Side-chain edits in a minibinder against a Pseudomonas LprI-like protein

The starting design was a 63-residue minibinder, modelled with its second helix lying across a largely helical face of the target, a Pseudomonas protein containing a lysozyme inhibitor LprI-like N-terminal domain. All structures and binding outcomes described here were computed, and none was measured.

Target sequence: MMRCLAVLCAVVFSLHASAEDKYSAEYDACVEKSEGITSNLNDCNSKELALQNTRLNESYKAAIGALSDEQKTQLRDAQRLWVKYRDANCFMYYHFSGGTMDQINGAGCMLTMTIDRTEELKWFAETGE

Starting binder sequence: ELTISELLVKYKSKLDKIAKSIDPDDDDKFMKAAQIYQMFMQAVMSGDDAYKSYFDELKALVQ

In silico complex, binder last:
């Protein structure tokens, strides 16, 4: 009998863990109150990114704490590359058109990539020793 | 008033020195520096004078 049931369950759980589910209630309220005004949206995004960076750091430290010395070295190398990649990738948006949407698109890139990496680091922490 | 490009040139050498001074195995300092650098760049890109305070935070981190 097949291992297909385990794979299907994993897919279902992945669908429930979207990046949108990981935004704070404070962010949702801020965006609603912004009335779509760019400077207000930028303020909302900046506050949310600070929160998500805290979560990223907490999950990274938890993963490091759960891993063997060899795995710690591997994760440190991966994290350095990931930070460089995220910044380089998202900074493309901050200058792309020269218009006000650049900041919103750049912040969206930062938020999405940071949330996704946080979930991956949580998996390392939960699966390690 | 400096353009974004001129500001980045002005700070490049100083930012490179700070990055080189961080022990690659100091997980807290690495992640703090990464976060403050991200905020510095976001402030520069948005024309927010707070980039000066973020740069001071980076210097304080590695003193």
């Amino acid at each position: 009998m097949m291992r297909c049931l385990a794979v299907l369950c994993a897919v279902v759980f992945s669908l429930h863990a979207s990046a949108e589910d990981k935004y704070s209630a404070e962010y949702d309220a801020c965006v609603e109150k912004s009335e779509g005004i760019t400077s207000n949206l930028n303020d909302c995004n900046s506050k949310e990114l600070a929160l998500q960076n805290t979560r990223l750091n907490e999950s990274y430290k938890a993963a490091i704490g759960a891993l063997s010395d060899e795995q710690k070295t591997q994760l440190r190398d991966a994290q350095r590359l990931w930070v460089k990649y995220r910044d380089a990738n998202c900074f493309m948006y901050y200058h792309f058109s020269g218009g006000t949407m650049d900041q919103i698109n750049g912040a969206g890139c930062m938020l999405t990539m940071t949330i996704d990496r946080t979930e991956e680091l949580k998996w390392f922490a939960e699966t390690g020793e | 008033e400096l353009t974004i490009s001129e500001l980045l040139v002005k700070y490049k050498s100083k930012l490179d020195k700070i990055a080189k001074s961080i022990d690659p195995d100091d997980d807290d300092k690495f992640m703090k520096a990464a976060q403050i650098y991200q905020m510095f760049m976001q402030a520069v890109m948005s024309g927010d004078d707070a980039y000066k305070s973020y740069f001071d935070e980076l210097k304080a981190l590695v003193q």

At one end of that helix, the binder's Asp27 and Asp28 formed salt bridges with the target's Arg76 and Lys61. Phe30, Met31, Ala34, Gln35 and Gln38 lined its middle, while Met41 and Met45 reached the target's Phe91, Tyr94 and His95. Each variant was built on the current lead, the best design up to that point, and compared with it.

The first variant had leucine in place of Pro24 and arginine in place of Met41, which hurt predicted binding. The backbone of Pro24 had made a hydrogen bond to the target's Arg80, and Met41 had rested on its Phe91. The variant could not be placed reliably. A looser loop or a charge in a nonpolar contact might have been responsible.

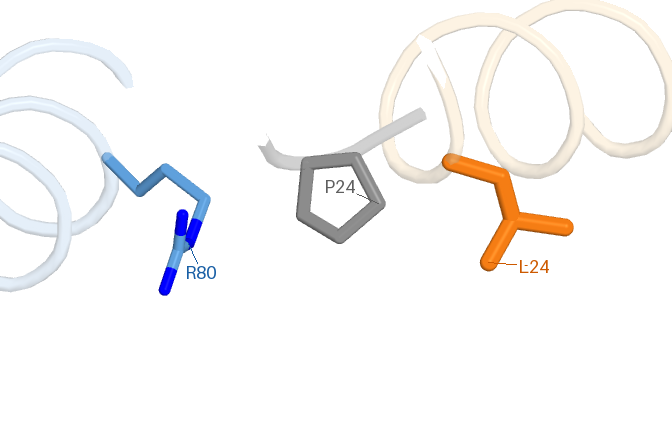
Leucine in place of Pro24, overlaid on the earlier pose near target Arg80, with the old side chain gray, the new one orange and target residues blue. These views use one predicted model apiece and draw its polar contacts as dashes; only those that persist from model to model count as bonds in the text.

The variant with serine in place of Asp27, asparagine in place of Gln38 and histidine in place of Met41 was a weaker predicted binder than the current lead. Asp27 had hydrogen-bonded to the target's Tyr60 besides pairing with Arg76, and Gln38 had hydrogen-bonded to the target's Asn53. No dependable pose emerged, but shorter side chains may have fallen short of these partners.

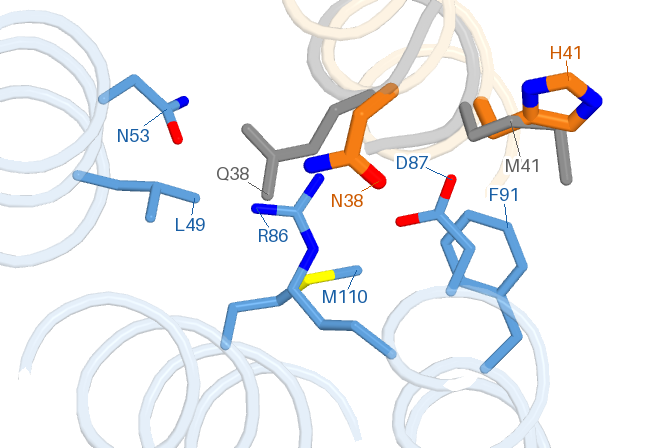
Asparagine in place of Gln38 and histidine in place of Met41, overlaid on the earlier pose near target Asn53, Phe91 and Met110.

Asparagine in place of Met31, with glutamate in place of Gln42, was dropped, as predicted binding was far worse. Met31 had lain against the target's Leu56, Asn57, Tyr60 and Gln79, whereas Gln42 only grazed the surface. Losing methionine's nonpolar bulk was a plausible cause, although the pose was uncertain and neither edit was tested alone.

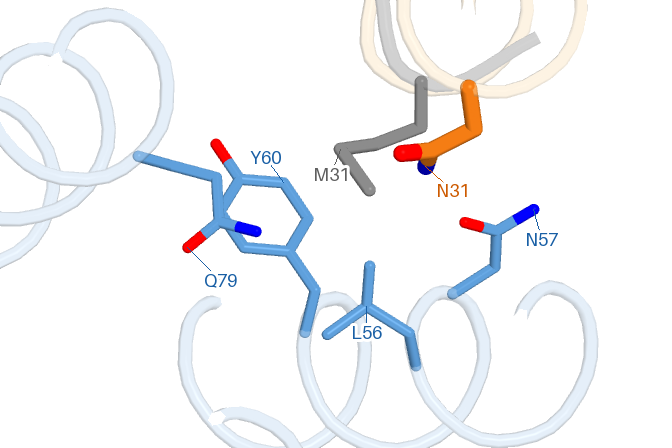
Asparagine in place of Met31, with target Leu56, Asn57, Tyr60 and Gln79.

Isoleucine in place of Phe30 greatly hurt predicted binding and left the pose unresolved. The phenyl ring had covered the target's Gln79, Arg80 and Val83. Isoleucine is also hydrophobic, so the loss suggested that size and flatness mattered here.

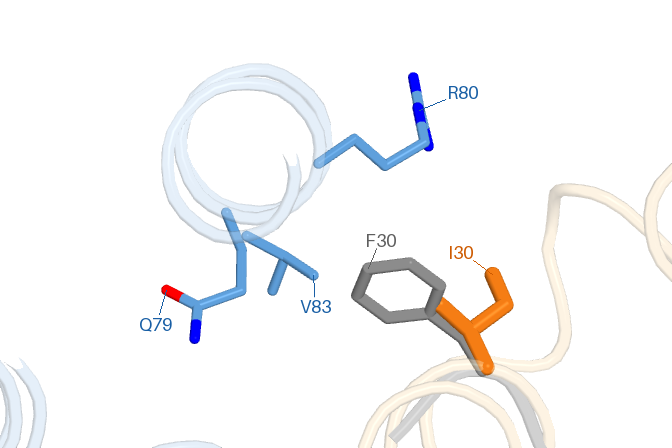
Isoleucine in place of Phe30, overlaid on the earlier pose beside target Gln79, Arg80 and Val83.

With serine in place of Ile4, aspartate in place of Phe30 and leucine in place of Gln38, the design was a far weaker predicted binder, with no settled pose. The edits removed a nonpolar partner for the target's His95, the ring over its Val83 and the amide that bonded to its Asn53. Their separate costs were unknown.

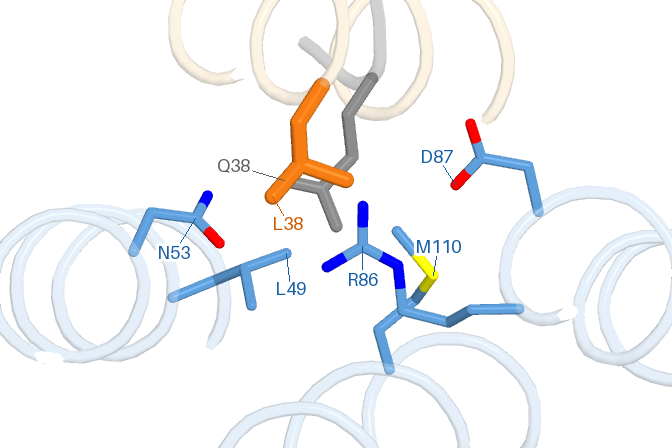
Leucine in place of Gln38, with target Leu49, Asn53 and Met110.

Tryptophan in place of Asp27, isoleucine in place of Met31 and threonine in place of Gln42 made a variant that was discarded for much poorer predicted binding. Its placement was unreliable. Tryptophan could not supply a negative charge for the target's Arg76, and branched isoleucine may have fitted against the target's Tyr60 less well than flexible methionine.

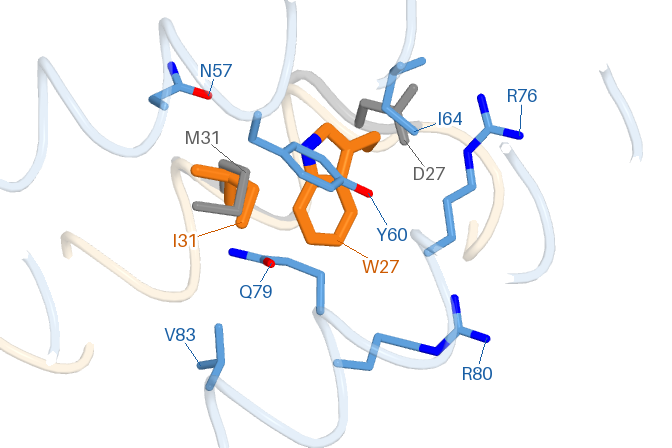
Tryptophan in place of Asp27 and isoleucine in place of Met31, overlaid on the earlier pose near target Asn57, Tyr60 and Arg76.

Tyrosine in place of Phe30 left predicted binding about the same, and the lead was unchanged. The ring stayed on the target's Arg80 but lost Gln79 and Val83. Nearby, the binder's Asp27 gained a salt bridge to Arg80, and its Met31 moved from the target's Leu56 and Asn57 to Val83. An aromatic ring of similar size was apparently tolerated.

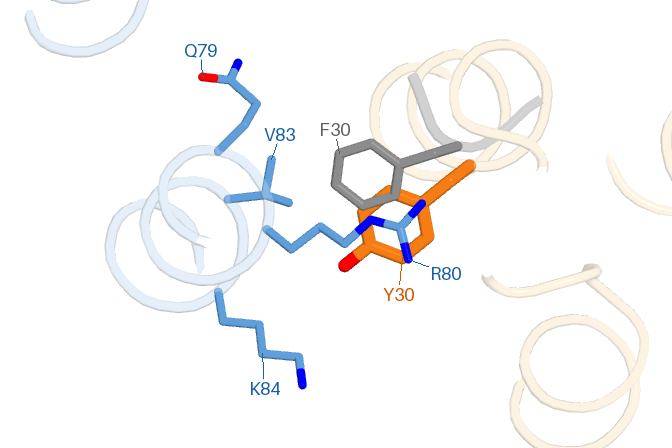
Tyrosine in place of Phe30, with target Gln79, Arg80 and Val83.

The variant with arginine in place of Gln35 was a much weaker predicted binder than the current lead. Gln35 had leaned on the target's Asn53. A long, positive side chain may have suited that spot poorly, but without a trustworthy pose the contacts could not explain so large a loss.

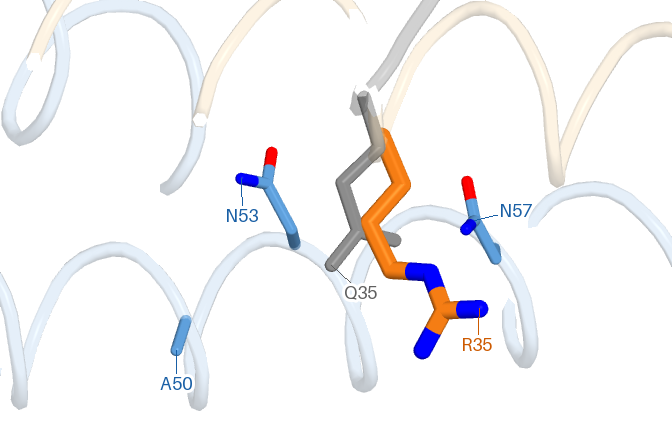
Arginine in place of Gln35, with target Ala50, Asn53 and Asn57.

Leucine in place of Gln38, aspartate in place of Met41 and phenylalanine in place of Met45 were rejected together, as predicted binding fell. The original residues had met the target's Asn53, Phe91 and Tyr94, respectively. The new pose was indeterminate, though a lost hydrogen bond or a carboxylate against Phe91 could have been costly.

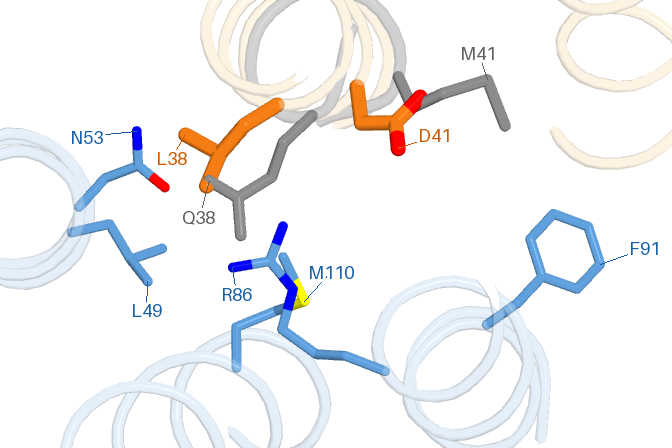
Leucine in place of Gln38 and aspartate in place of Met41, with target Asn53, Phe91 and Met110.

Alanine in place of Asp27 severely hurt predicted binding, and no clear pose remained. A methyl group can neither accept a hydrogen bond from the target's Tyr60 nor pair with its Arg76. Because this edit stood alone, it pointed to the aspartate as an anchor.

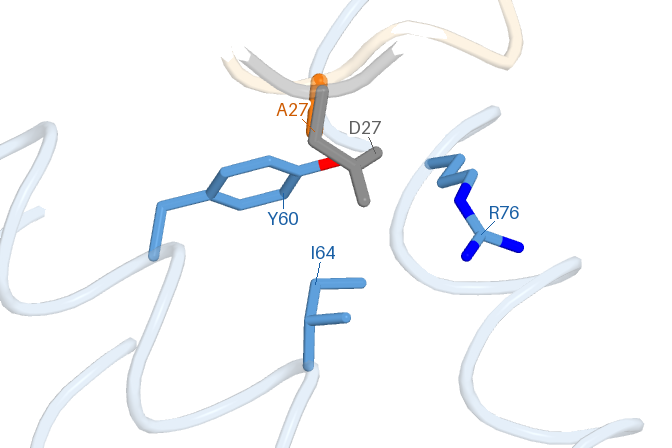
Alanine in place of Asp27, with target Tyr60, Ile64 and Arg76.

The variant with aspartate in place of Ala34 and glutamine in place of Tyr37 was a stronger predicted binder and became the current lead. Asp34 kept alanine's contact with the target's Val83 and added a salt bridge to Arg86, despite lying near the like charge of Asp87. Tyr37 had only brushed Asp87, and Gln37 made no lasting contact. In the binder's first helix, Leu8 now met the target's Phe91 and Lys12 paired with Asp87. The Arg86 bridge was a likely contributor, but the edits were not separated.

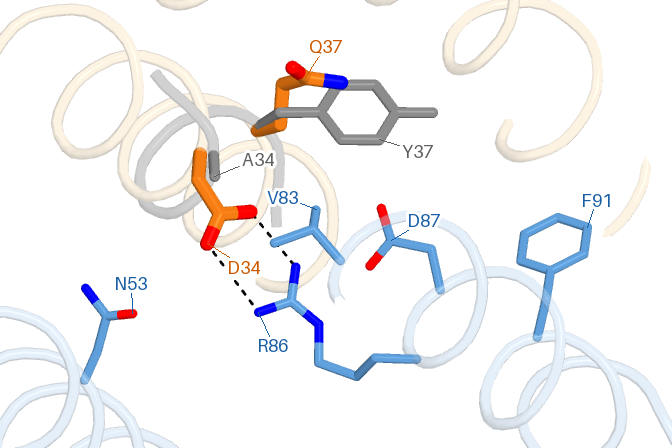
Aspartate in place of Ala34 and glutamine in place of Tyr37, with target Val83, Arg86 and Asp87.

Glutamate in place of Asp27 was set aside, because it was predicted to bind worse than the new lead. It kept the salt bridge to the target's Arg76 and still touched Tyr60, but no longer hydrogen-bonded to it. The bridge from the binder's Lys12 to the target's Asp87 also disappeared. Charge alone seemed insufficient, since the extra methylene probably misplaced the carboxylate.

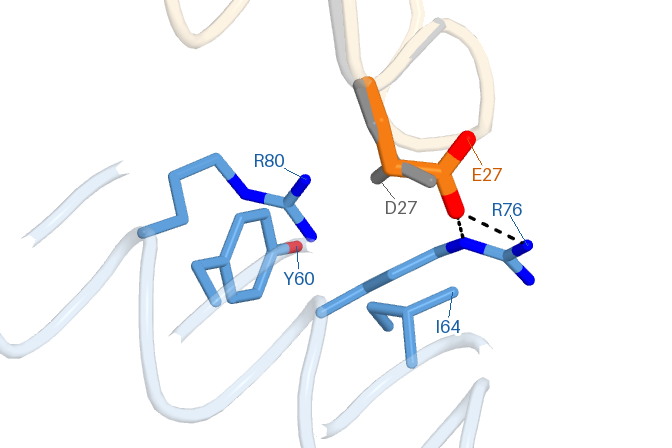
Glutamate in place of Asp27, with target Tyr60, Ile64, Arg76 and Arg80.

Tryptophan in place of Phe30, glutamate in place of Asp34 and asparagine in place of Gln42 together hurt predicted binding. The larger ring lost the target's Val83, Glu34 lost the bridge to Arg86, and Asn42 lost glutamine's hydrogen bond to Ser46. The binder shifted, also breaking the bond between its Asp27 and the target's Tyr60. Side chains of similar chemistry but different size apparently disturbed the fit.

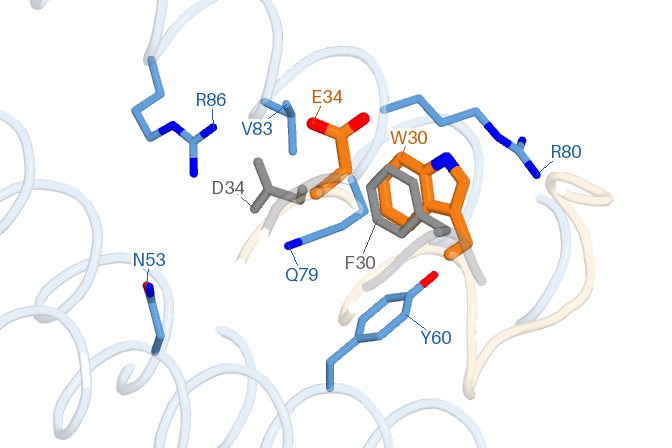
Tryptophan in place of Phe30 and glutamate in place of Asp34, with target Gln79, Arg80, Val83 and Arg86.

With isoleucine in place of Leu8, arginine in place of Gln38 and alanine in place of Met45, the design was a far weaker predicted binder than the current lead. Ile8 met the target's Tyr94 instead of Phe91, and Ala45 scarcely reached Tyr94 and Gln103, where methionine had rested. Arg38 paired with the target's Asp87, but gave up Asn53 and Met110 and sat beside the positive Arg86. The new salt bridge seemingly could not offset these changes.

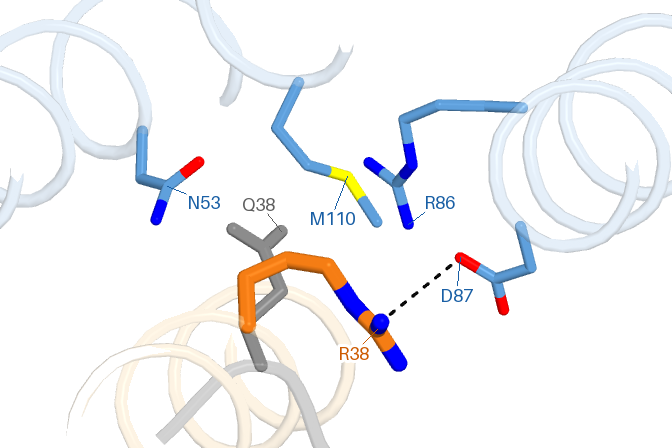
Arginine in place of Gln38, with target Asn53, Arg86, Asp87 and Met110.

Leucine in place of Phe30 was dropped, with far worse predicted binding and no well-defined pose. Like isoleucine, it offered an aliphatic group where a ring had covered the target's Gln79, Arg80 and Val83. This strengthened the inference that the site needed a flat aromatic surface.

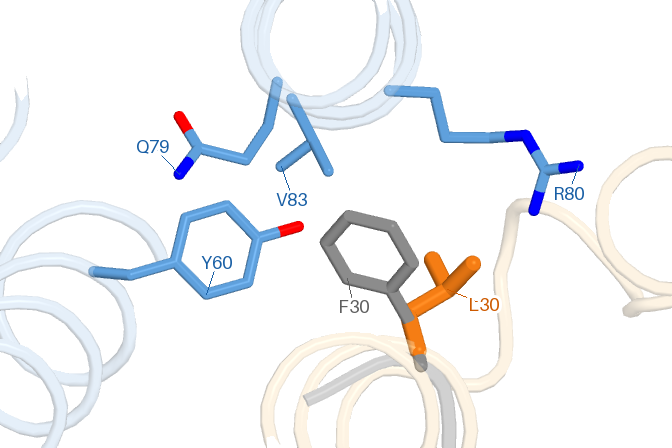
Leucine in place of Phe30, with target Tyr60, Gln79, Arg80 and Val83.

Glutamate in place of Val9, isoleucine in place of Lys12 and glutamate in place of Gln35 greatly helped predicted binding, and all were carried forward. Position 12 traded its salt bridge with the target's Asp87 for packing against Phe91. Glu35 settled against the target's Asn53, while position 9 had no persistent contact before or after. The binder shifted, bringing its Ile4 onto the target's Phe91 and Tyr94 and its Leu7 onto Phe91, while its Asp28 lost the bridge to Lys61. Burying this aromatic patch may have outweighed the lost bridges, though no single edit could be credited.

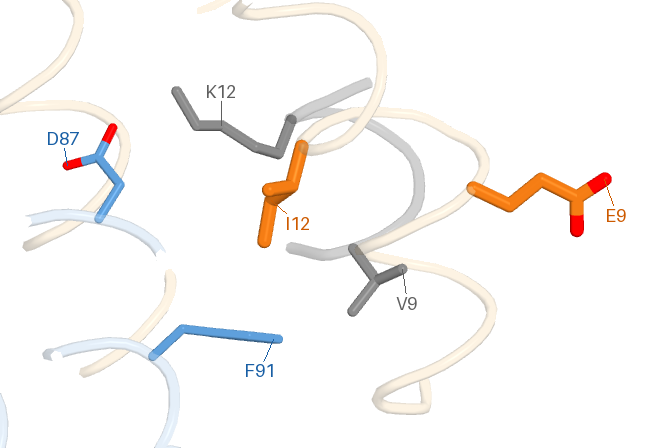
Isoleucine in place of Lys12 and glutamate in place of Val9, with target Asp87 and Phe91.

The variant with methionine in place of Gln42 was a stronger predicted binder and became the current lead. Glutamine had touched the target's Ser46 and Leu49 and hydrogen-bonded to the backbone of Asn45. Methionine gave up that bond and nestled among Asn45, Leu49, Ala107 and Met110. The binder's Glu35 lost contact with the target's Asn53, and its Gln38 with Leu49. The mostly nonpolar site apparently suited a thioether better than an amide.

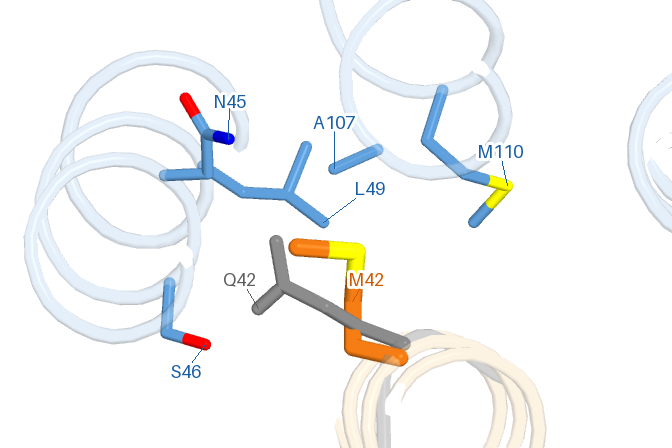
Methionine in place of Gln42, with target Asn45, Leu49, Ala107 and Met110.

This variant was the best overall, with a confidently modelled interface and far better predicted binding than the starting design. It carried Glu9, Ile12, Asp34, Glu35, Gln37 and Met42.

Final binder sequence: ELTISELLEKYISKLDKIAKSIDPDDDDKFMKADEIQQMFMMAVMSGDDAYKSYFDELKALVQ

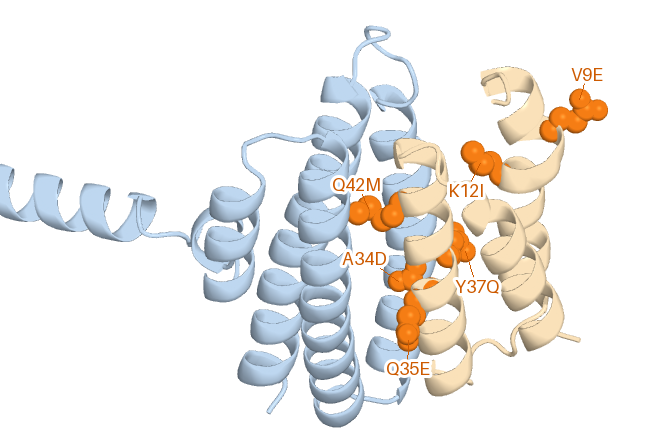
The final complex, with the target pale blue, the binder pale orange and side chains that differ from the start as orange spheres.

Against this target, the predictions favored aspartate at binder position 27, facing the target's Tyr60 and Arg76, and phenylalanine or tyrosine at 30, against its Arg80. They also favored methionine at 42, beside the target's Leu49, Ala107 and Met110. Single edits supported each of these preferences.

Less direct support, from combined edits and the final pose, went to aspartate at 34 for the target's Arg86, glutamine at 38 for its Asn53, and methionines at 31, 41 and 45. Nonpolar side chains at binder positions 4, 7, 8 and 12 covered the target's Phe91, with some reaching Tyr94. The predictions argued against shortening or lengthening Asp27, putting an aliphatic side chain at 30 and placing arginine at 35. With less certainty, they also disfavored charge at 41 and arginine at 38, next to the target's Arg86.